Interviewer: The target is an mRNA interferase from Lachnospiraceae, with this sequence: MLVVQRGDIYLADLGEGVGSEQRGERPVLIVQNNKGNIFSPTVTVLPITTKIHKSEGMPTHVIIDDLKVLTEKSAIMAEQITTIDKTKLIRKLGILDKQFMSKVVNPKLLIQLGFYVEDKKEWRKHY

The starting design is an 85-residue minibinder: SKKNLRVALKLVAVAENLDQFLSDEDEQEMYSAIAALYQGEMSAEDVNKKMADLIERGRPNMSKKALKKIERLFKKAIKESKKPD

Here is the predicted structure of the unmutated complex.
């Protein structure tokens, strides 16, 4: 069974019938924990898109401009977090360094999952 | 086997303390070996030998405290590997 690491970028087959940007072969970022990566037949991933014009104002997007891993400037979409079977992973494209994962990616994941709850004062201002 | 799962879990604890002291390549080798144990592709004896080697590869980058913790966790994995299935 394929063994992946958190921070790996893989080309993955996301299937058909999911929105056009998430169909077919596209890069994904592995965000699963070590035990899951070793023991589970599934993997939790963030899809990556080249349609970065949609990323402005998106608190859950991470811009990647690392041409050693991806062919063009792209956005990691934490709000598109999903779990796929490991057999959907086609090939490894590269790996993001651990500081980028901890300082940039992890905060966006926490935002998506609700761990950055707005201050009650600020919440009242918006509502 | 259930023993391989118990040993693999102990070795994950070692790996999570050790990986910060390893290159990306050595880290990949480490987690792949633990997975091979779980999948029945390597024996616990062979994986423990590989883990000992990886601890030595990381040793120059460790404090005394880090090494002591890693060795304590590794002893638990070795003890578990000697238990009957």
């Amino acid at each position: 069974m394929l063994v992946v690491q958190r921070g790996d970028i893989y080309l993955a087959d996301l299937g058909e019938g999911v929105g056009s940007e998430q169909r077919g072969e596209r890069p994904v970022l592995i965000v699963q924990n070590n035990k899951g990566n070793i023991f589970s037949p599934t993997v939790t991933v963030l899809p990556i898109t080249t349609k970065i014009h949609k990323s402005e104002g998106m608190p859950t997007h991470v811009i990647i401009d690392d041409l050693k891993v991806l062919t063009e400037k792209s956005a990691i979409m934490a709000e598109q977090i999903t779990t796929i079977d490991k057999t959907k992973l086609i090939r490894k494209l590269g790996i993001l360094d651990k500081q980028f994962m901890s300082k940039v990616v992890n905060p966006k994941l926490l935002i998506q999952l609700g761990f950055y709850v707005e201050d009650k004062k600020e919440w009242r201002k918006h509502y | 086997s259930k023993k391989n799962l118990r040993v693999a879990l102990k070795l994950v604890a070692v790996a999570e303390n050790l990986d910060q002291f390893l290159s990306d390549e050595d880290e990949q080798e480490m987690y792949s070996a633990i997975a091979a144990l779980y999948q029945g592709e390597m024996s616990a004896e062979d994986v423990n030998k590989k883990m000992a080697d990886l601890i030595e590869r990381g040793r120059p980058n460790m404090s005394k405290k880090a090494l002591k913790k890693i060795e304590r966790l590794f002893k638990k994995a070795i003890k578990e590997s000697k238990k009957p299935d």

All structures and binding outcomes here are computed predictions, not laboratory measurements.

What happens with the binder swap E27->D, in helix 2?

Designer: The mutant comes out about level in the prediction, so the starting design remains the parent on which further swaps are made. Glutamate rests against the target's Q5 and forms a salt bridge with its K98. Aspartate, one carbon shorter, keeps the bridge but loses Q5, while binder D19 gains a backbone hydrogen bond to K98. The loss and gain may cancel.

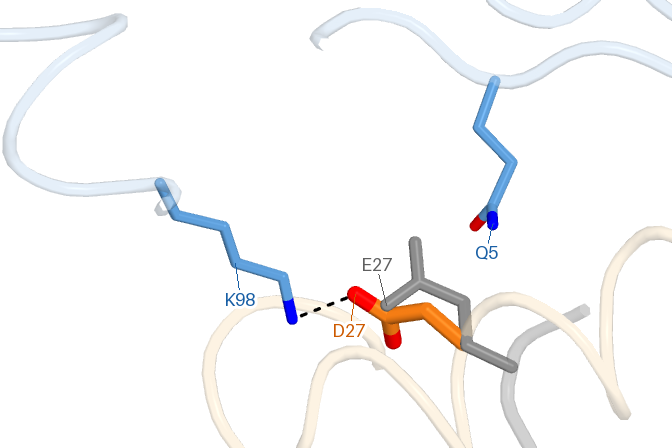
E27->D near target Q5 and K98, with the old side chain in gray, the new one in orange and target residues in blue. These views use one predicted model apiece and draw its polar contacts as dashes; a bond that most other predictions lack is treated as absent in the text.

Interviewer: What about Y31->W + Y38->D, further along that helix?

Designer: This pair outperforms the parent in silico, and both swaps are carried forward. Tryptophan gives up tyrosine's hydrogen bond to target N34, but still lies against N34 and I38 and also reaches Q5. At binder position 38, tyrosine touched target F39, whereas aspartate touches I38 too.

Elsewhere, binder D19 and L22 gain backbone hydrogen bonds to target K98, and binder D24 meets target D97. The binder's L9 and E16 let go of the target's K35 and N34, respectively. The larger ring may cover this surface better, but neither swap can be credited from this mutant alone.

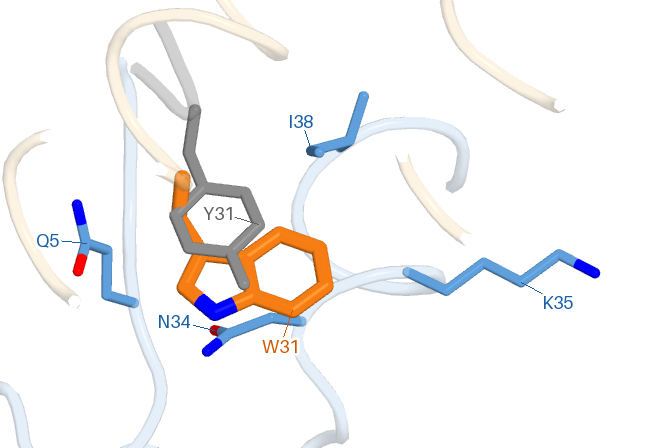
Y31->W beside target Q5, N34, K35 and I38.

Interviewer: How does E16->D + E27->H fare?

Designer: It comes out far behind in the prediction. Binder E16, in helix 1, only grazed target K35, and aspartate finds no lasting contact. Histidine at 27 touches target K98 but lacks glutamate's salt bridge. Putting a mostly neutral ring in place of an acid beside a lysine is a plausible cost, though either swap could contribute.

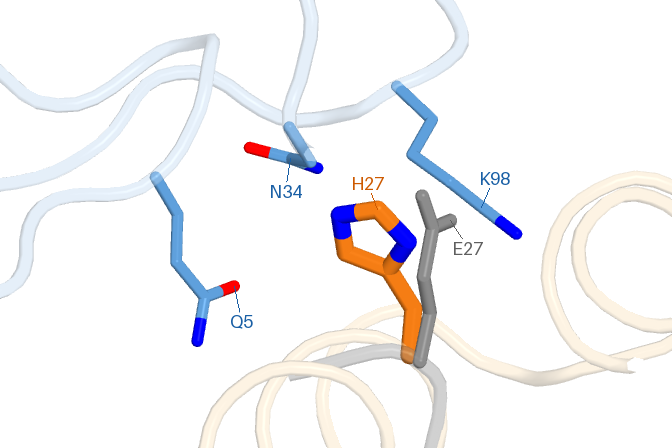
E27->H with target Q5, N34 and K98.

Interviewer: And E27->D again, on the current parent?

Designer: This time it comes out ahead in the prediction and becomes the new parent. Aspartate preserves the salt bridge to target K98 and also nestles against that lysine, which it did not do in the starting design. The swaps at 31 and 38 may have shifted the binder so that a shorter acid fits better. A swap's value can depend on its background.

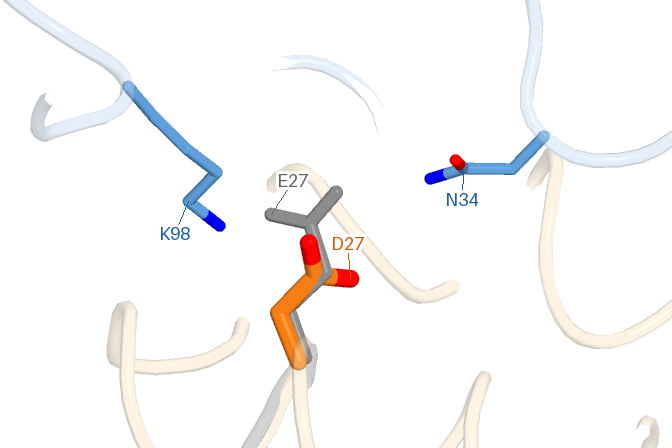
E27->D next to target N34 and K98.

Interviewer: What does the reversal W31->Y do?

Designer: The mutant underperforms by a wide margin in silico, so W31 stays. Tyrosine recovers the hydrogen bond to target N34 and still touches N34 and I38, but misses Q5. Binder D24 leaves target D97 and the K98 backbone for I95, while binder E16 and Q28 pick up target N34 and L2, respectively. This isolates position 31, and suggests that tryptophan's broad surface is worth more than tyrosine's hydrogen bond.

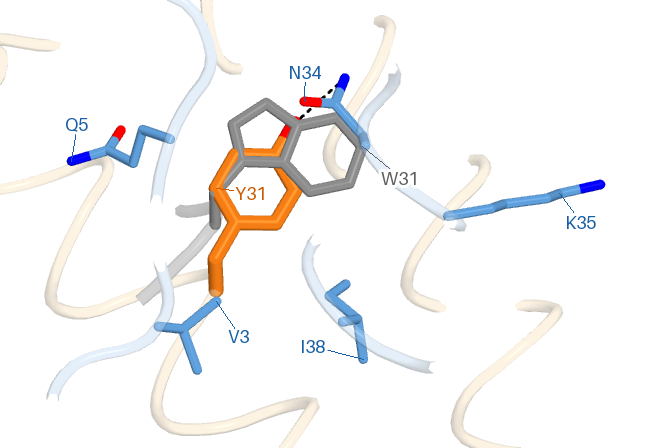
W31->Y among target V3, Q5, N34, K35 and I38.

Interviewer: What comes of W31->H + A35->L, both in helix 2?

Designer: It falls far behind the parent in the prediction. W31 lay against target Q5, N34 and I38, and binder A35 against target V3, but the mutant cannot be placed reliably, so its contacts are unknown. Histidine offers less nonpolar surface, and leucine may crowd a spot where alanine fits. Both explanations are guesses.

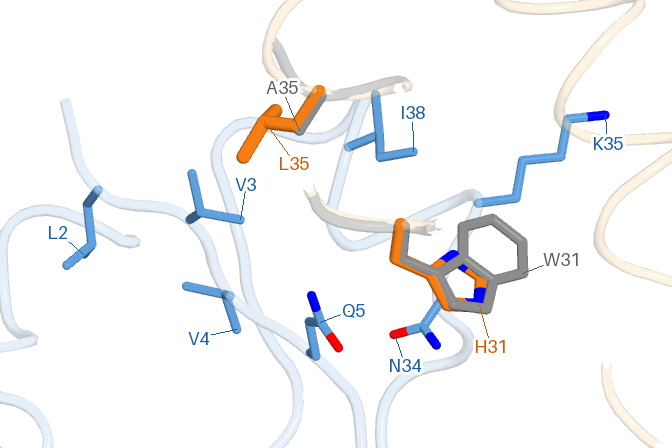
W31->H + A35->L laid onto the parent's pose, with target L2, V3, V4, Q5, N34, K35 and I38.

Interviewer: And D19->Q, in helix 1?

Designer: The prediction is essentially unchanged, and the parent keeps D19. Either residue makes a backbone hydrogen bond to target K98. A bond through the backbone needs no particular side chain, which probably explains the tolerance.

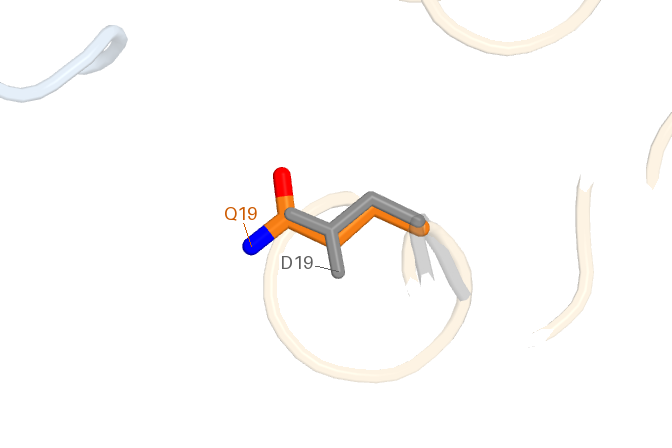
D19->Q, with no target residue close enough to be drawn.

Interviewer: How about Q39->V, in helix 2?

Designer: That one underperforms in silico and is dropped. Glutamine and valine both touch target M1, so the contacts don't explain the result. Valine lacks glutamine's polar tip and branches near the backbone, which suits helices less well. Either could matter.

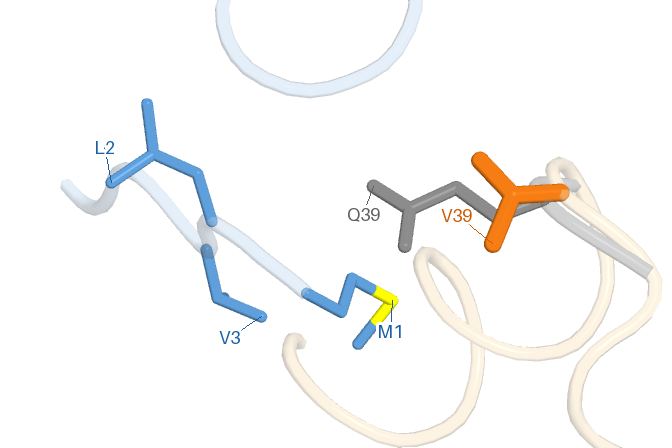
Q39->V alongside target M1, L2 and V3.

Interviewer: What does Q39->I give at the same spot?

Designer: It comes out far behind in the prediction. Isoleucine also keeps the contact with target M1, while binder D27 loses its salt bridge to target K98, though that distant change need not be the cause. With valine, it suggests that a greasy side chain is a poor substitute for a flexible polar one beside the target's N-terminus.

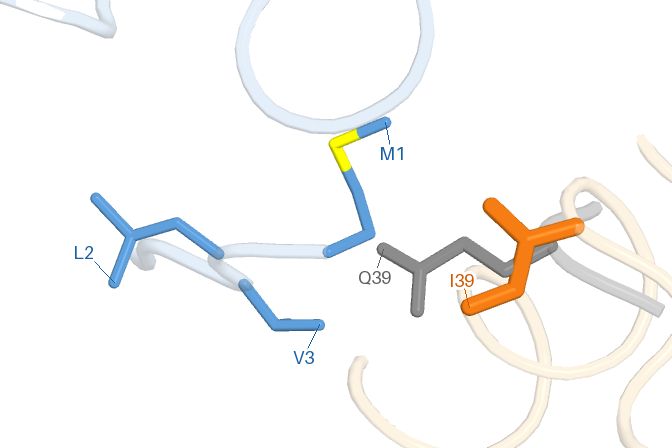
Q39->I near target M1, L2 and V3.

Interviewer: Where does W31->T land?

Designer: Far behind the parent in the prediction. No dependable bound arrangement emerges, so there are no new contacts to describe. Threonine is presumably too small to replace the surface that tryptophan spreads over target Q5, N34 and I38, which fits the tyrosine and histidine mutants too.

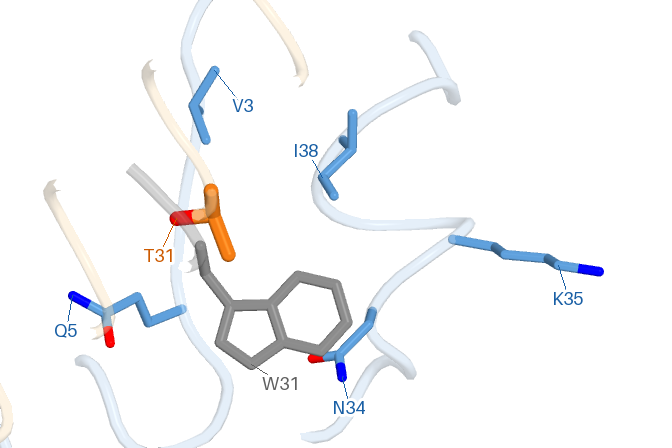
W31->T with target V3, Q5, N34, K35 and I38.

Interviewer: What happens with Q28->M + Q39->A, in helix 2?

Designer: In silico, the pair underperforms heavily. Binder Q28 had a backbone hydrogen bond to target Q5 and leaned on both Q5 and I95, while methionine merely touches Q5. Alanine at 39 still meets target M1. The losses at 28 may matter, but other replacements at 39 did harm while keeping M1, so the blame can't be divided.

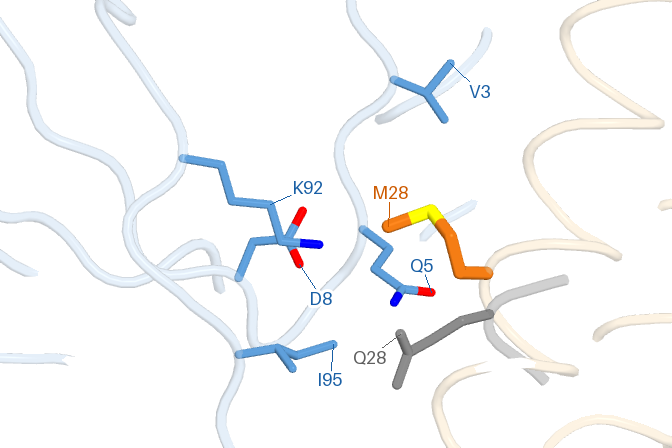
Q28->M among target V3, Q5, D8, K92 and I95.

Interviewer: And D24->K + W31->Y, in the same helix?

Designer: This mutant also ends up far behind in the prediction. Lysine removes the like-charge pairing of binder D24 with target D97, but abandons D97 and K98, including the hydrogen bond to K98's backbone, and touches target I95 instead. Tyrosine keeps target N34 and I38 but loses Q5.

Binder Q28 and S32 lose their hydrogen bonds to Q5 as well, and Q28 leaves I95, while binder L9 and E16 regain target K35 and N34. Since W31->Y alone was very costly, this says little about the charge reversal.

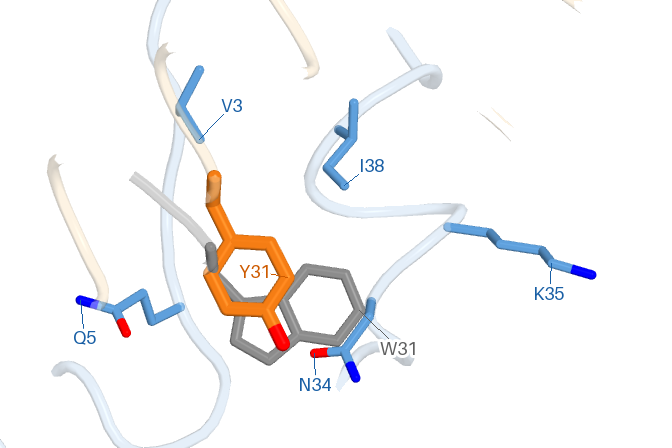
W31->Y beside target V3, Q5, N34, K35 and I38.

Interviewer: What about Q28->R?

Designer: Arginine outperforms glutamine in silico, and the mutant becomes the parent. It retains the backbone hydrogen bond to target Q5 and the contacts with Q5 and I95. It adds a hydrogen bond to the backbone of target R6 and a salt bridge with target D8, as befits a long side chain with a positive, hydrogen-donating tip. Binder A35 also reaches target I38, and the like-charge pairing of binder D24 with target D97 disappears.

These gains seem to outweigh arginine's closeness to the target's positive K92, along with binder D27 losing its bridge to K98 and binder W31 losing Q5.

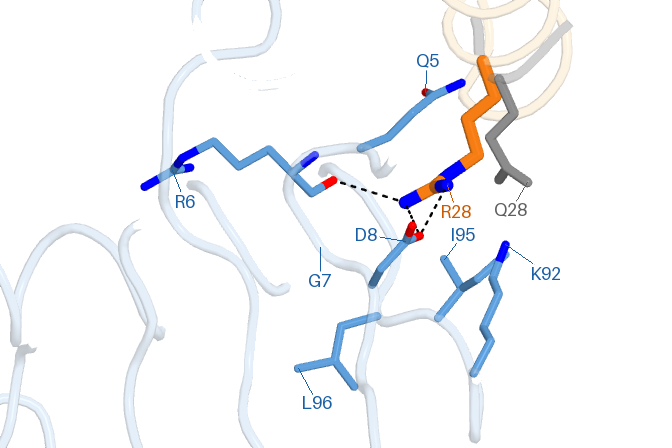
Q28->R with target Q5, R6, G7, D8, K92, I95 and L96.

Interviewer: How does Q20->D + R28->E compare?

Designer: It comes out far behind in the prediction, with no trustworthy placement on the target. Binder Q20, in helix 1, had no stable contact to lose. Suspicion therefore falls on position 28, where a negative charge replaces the positive partner of target D8, although the pair doesn't isolate it.

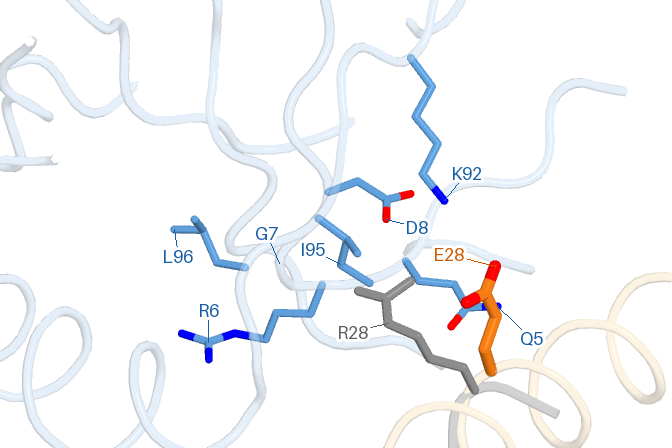
R28->E near target Q5, R6, G7, D8, K92, I95 and L96.

Interviewer: What is the effect of L9->K + D85->N?

Designer: The mutant roughly ties in silico, and neither swap is kept. In helix 1, lysine lies against target F39 as leucine did, probably using its hydrocarbon stem. Position 85, at the binder's tail, holds no contact as either residue. Binder D27 regains its salt bridge to target K98, while binder L22 loses its backbone hydrogen bond there.

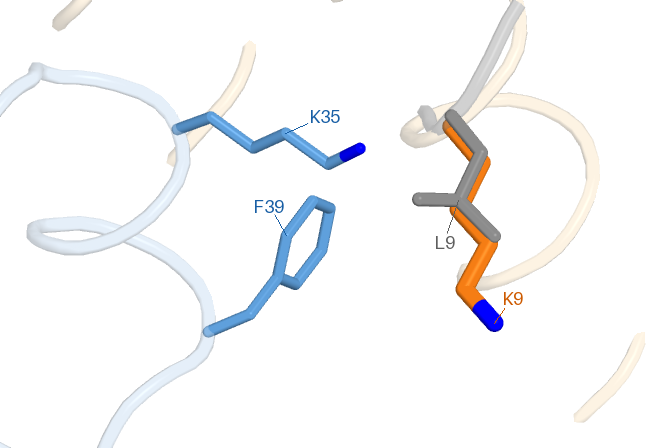
L9->K next to target K35 and F39.

Interviewer: And V12->A, a turn along helix 1?

Designer: It is about even with the parent in the prediction, so V12 stays. Valine touches target K35 and F39, whereas alanine reaches only K35. Binder W31 gains a contact with K35, which may compensate.

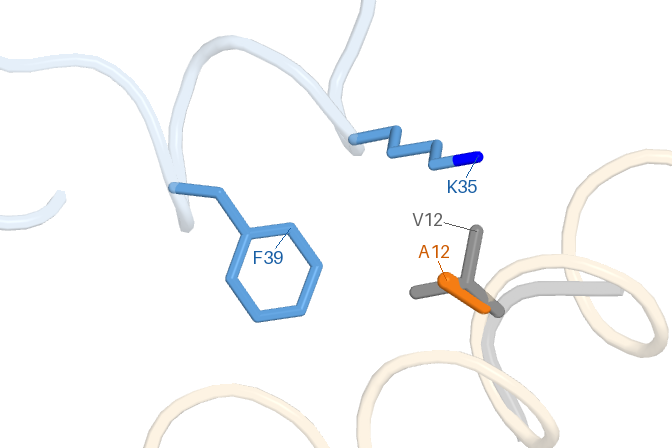
V12->A beside target K35 and F39.

Interviewer: What does R28->E do by itself?

Designer: It underperforms by a large margin in silico. Glutamate keeps the backbone hydrogen bond and contact with target Q5, but loses I95, the R6 backbone and the D8 salt bridge. Binder A35 also parts from target I38. An acid might have seemed suited to the nearby target K92, but D8 appears to set the charge preference here.

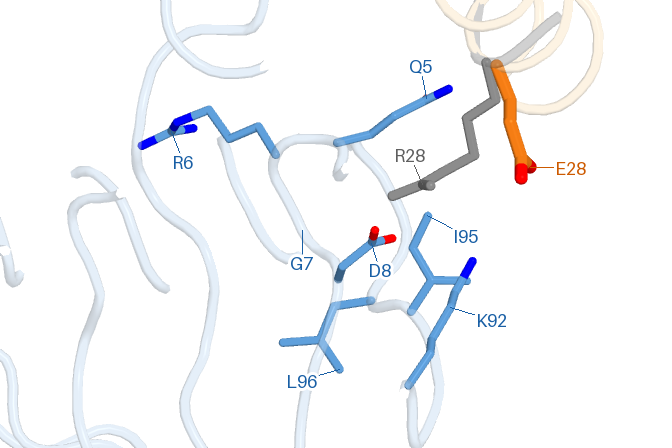
R28->E among target Q5, R6, G7, D8, K92, I95 and L96.

Interviewer: Which design is best overall?

Designer: The one carrying E27->D + Q28->R + Y31->W + Y38->D. It comes out far ahead of the start in the prediction, and its interface is modelled with confidence. Its sequence is: SKKNLRVALKLVAVAENLDQFLSDEDDREMWSAIAALDQGEMSAEDVNKKMADLIERGRPNMSKKALKKIERLFKKAIKESKKPD

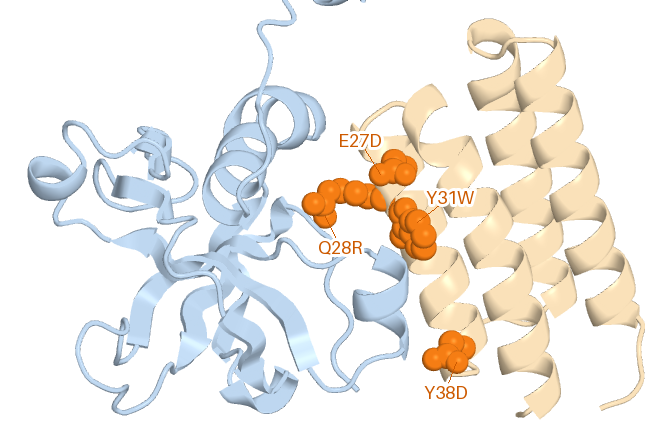
The whole final complex, with the target in pale blue, the binder in pale orange and side chains that differ from the start as orange spheres.

Interviewer: What does this target want from a binder?

Designer: The predictions favor an interface carried mainly by helix 2. Binder position 28 does best with arginine, reaching target D8 and the R6 backbone. Position 31 does best with tryptophan, a broad ring over target N34 and I38. A short acid is favored at 27, beside target K98, even though its salt bridge comes and goes. Glutamine is favored at 39, where it hydrogen bonds to the backbone of target M1 in the final design.

Around these, binder I34, A35 and D38 cover target I38, although D38 was never assessed alone, and binder S32 hydrogen bonds to target Q5. Helix 1 surrounds target F39 with L5, A8, L9 and V12, and seems more forgiving, accepting lysine at 9, alanine at 12 or glutamine at 19.

For predicted binding, avoid smaller side chains at 31, a negative charge at 28, and valine or isoleucine at 39. Histidine at 27, lysine at 24 and leucine at 35 deserve caution, but each fell behind only in company with another swap.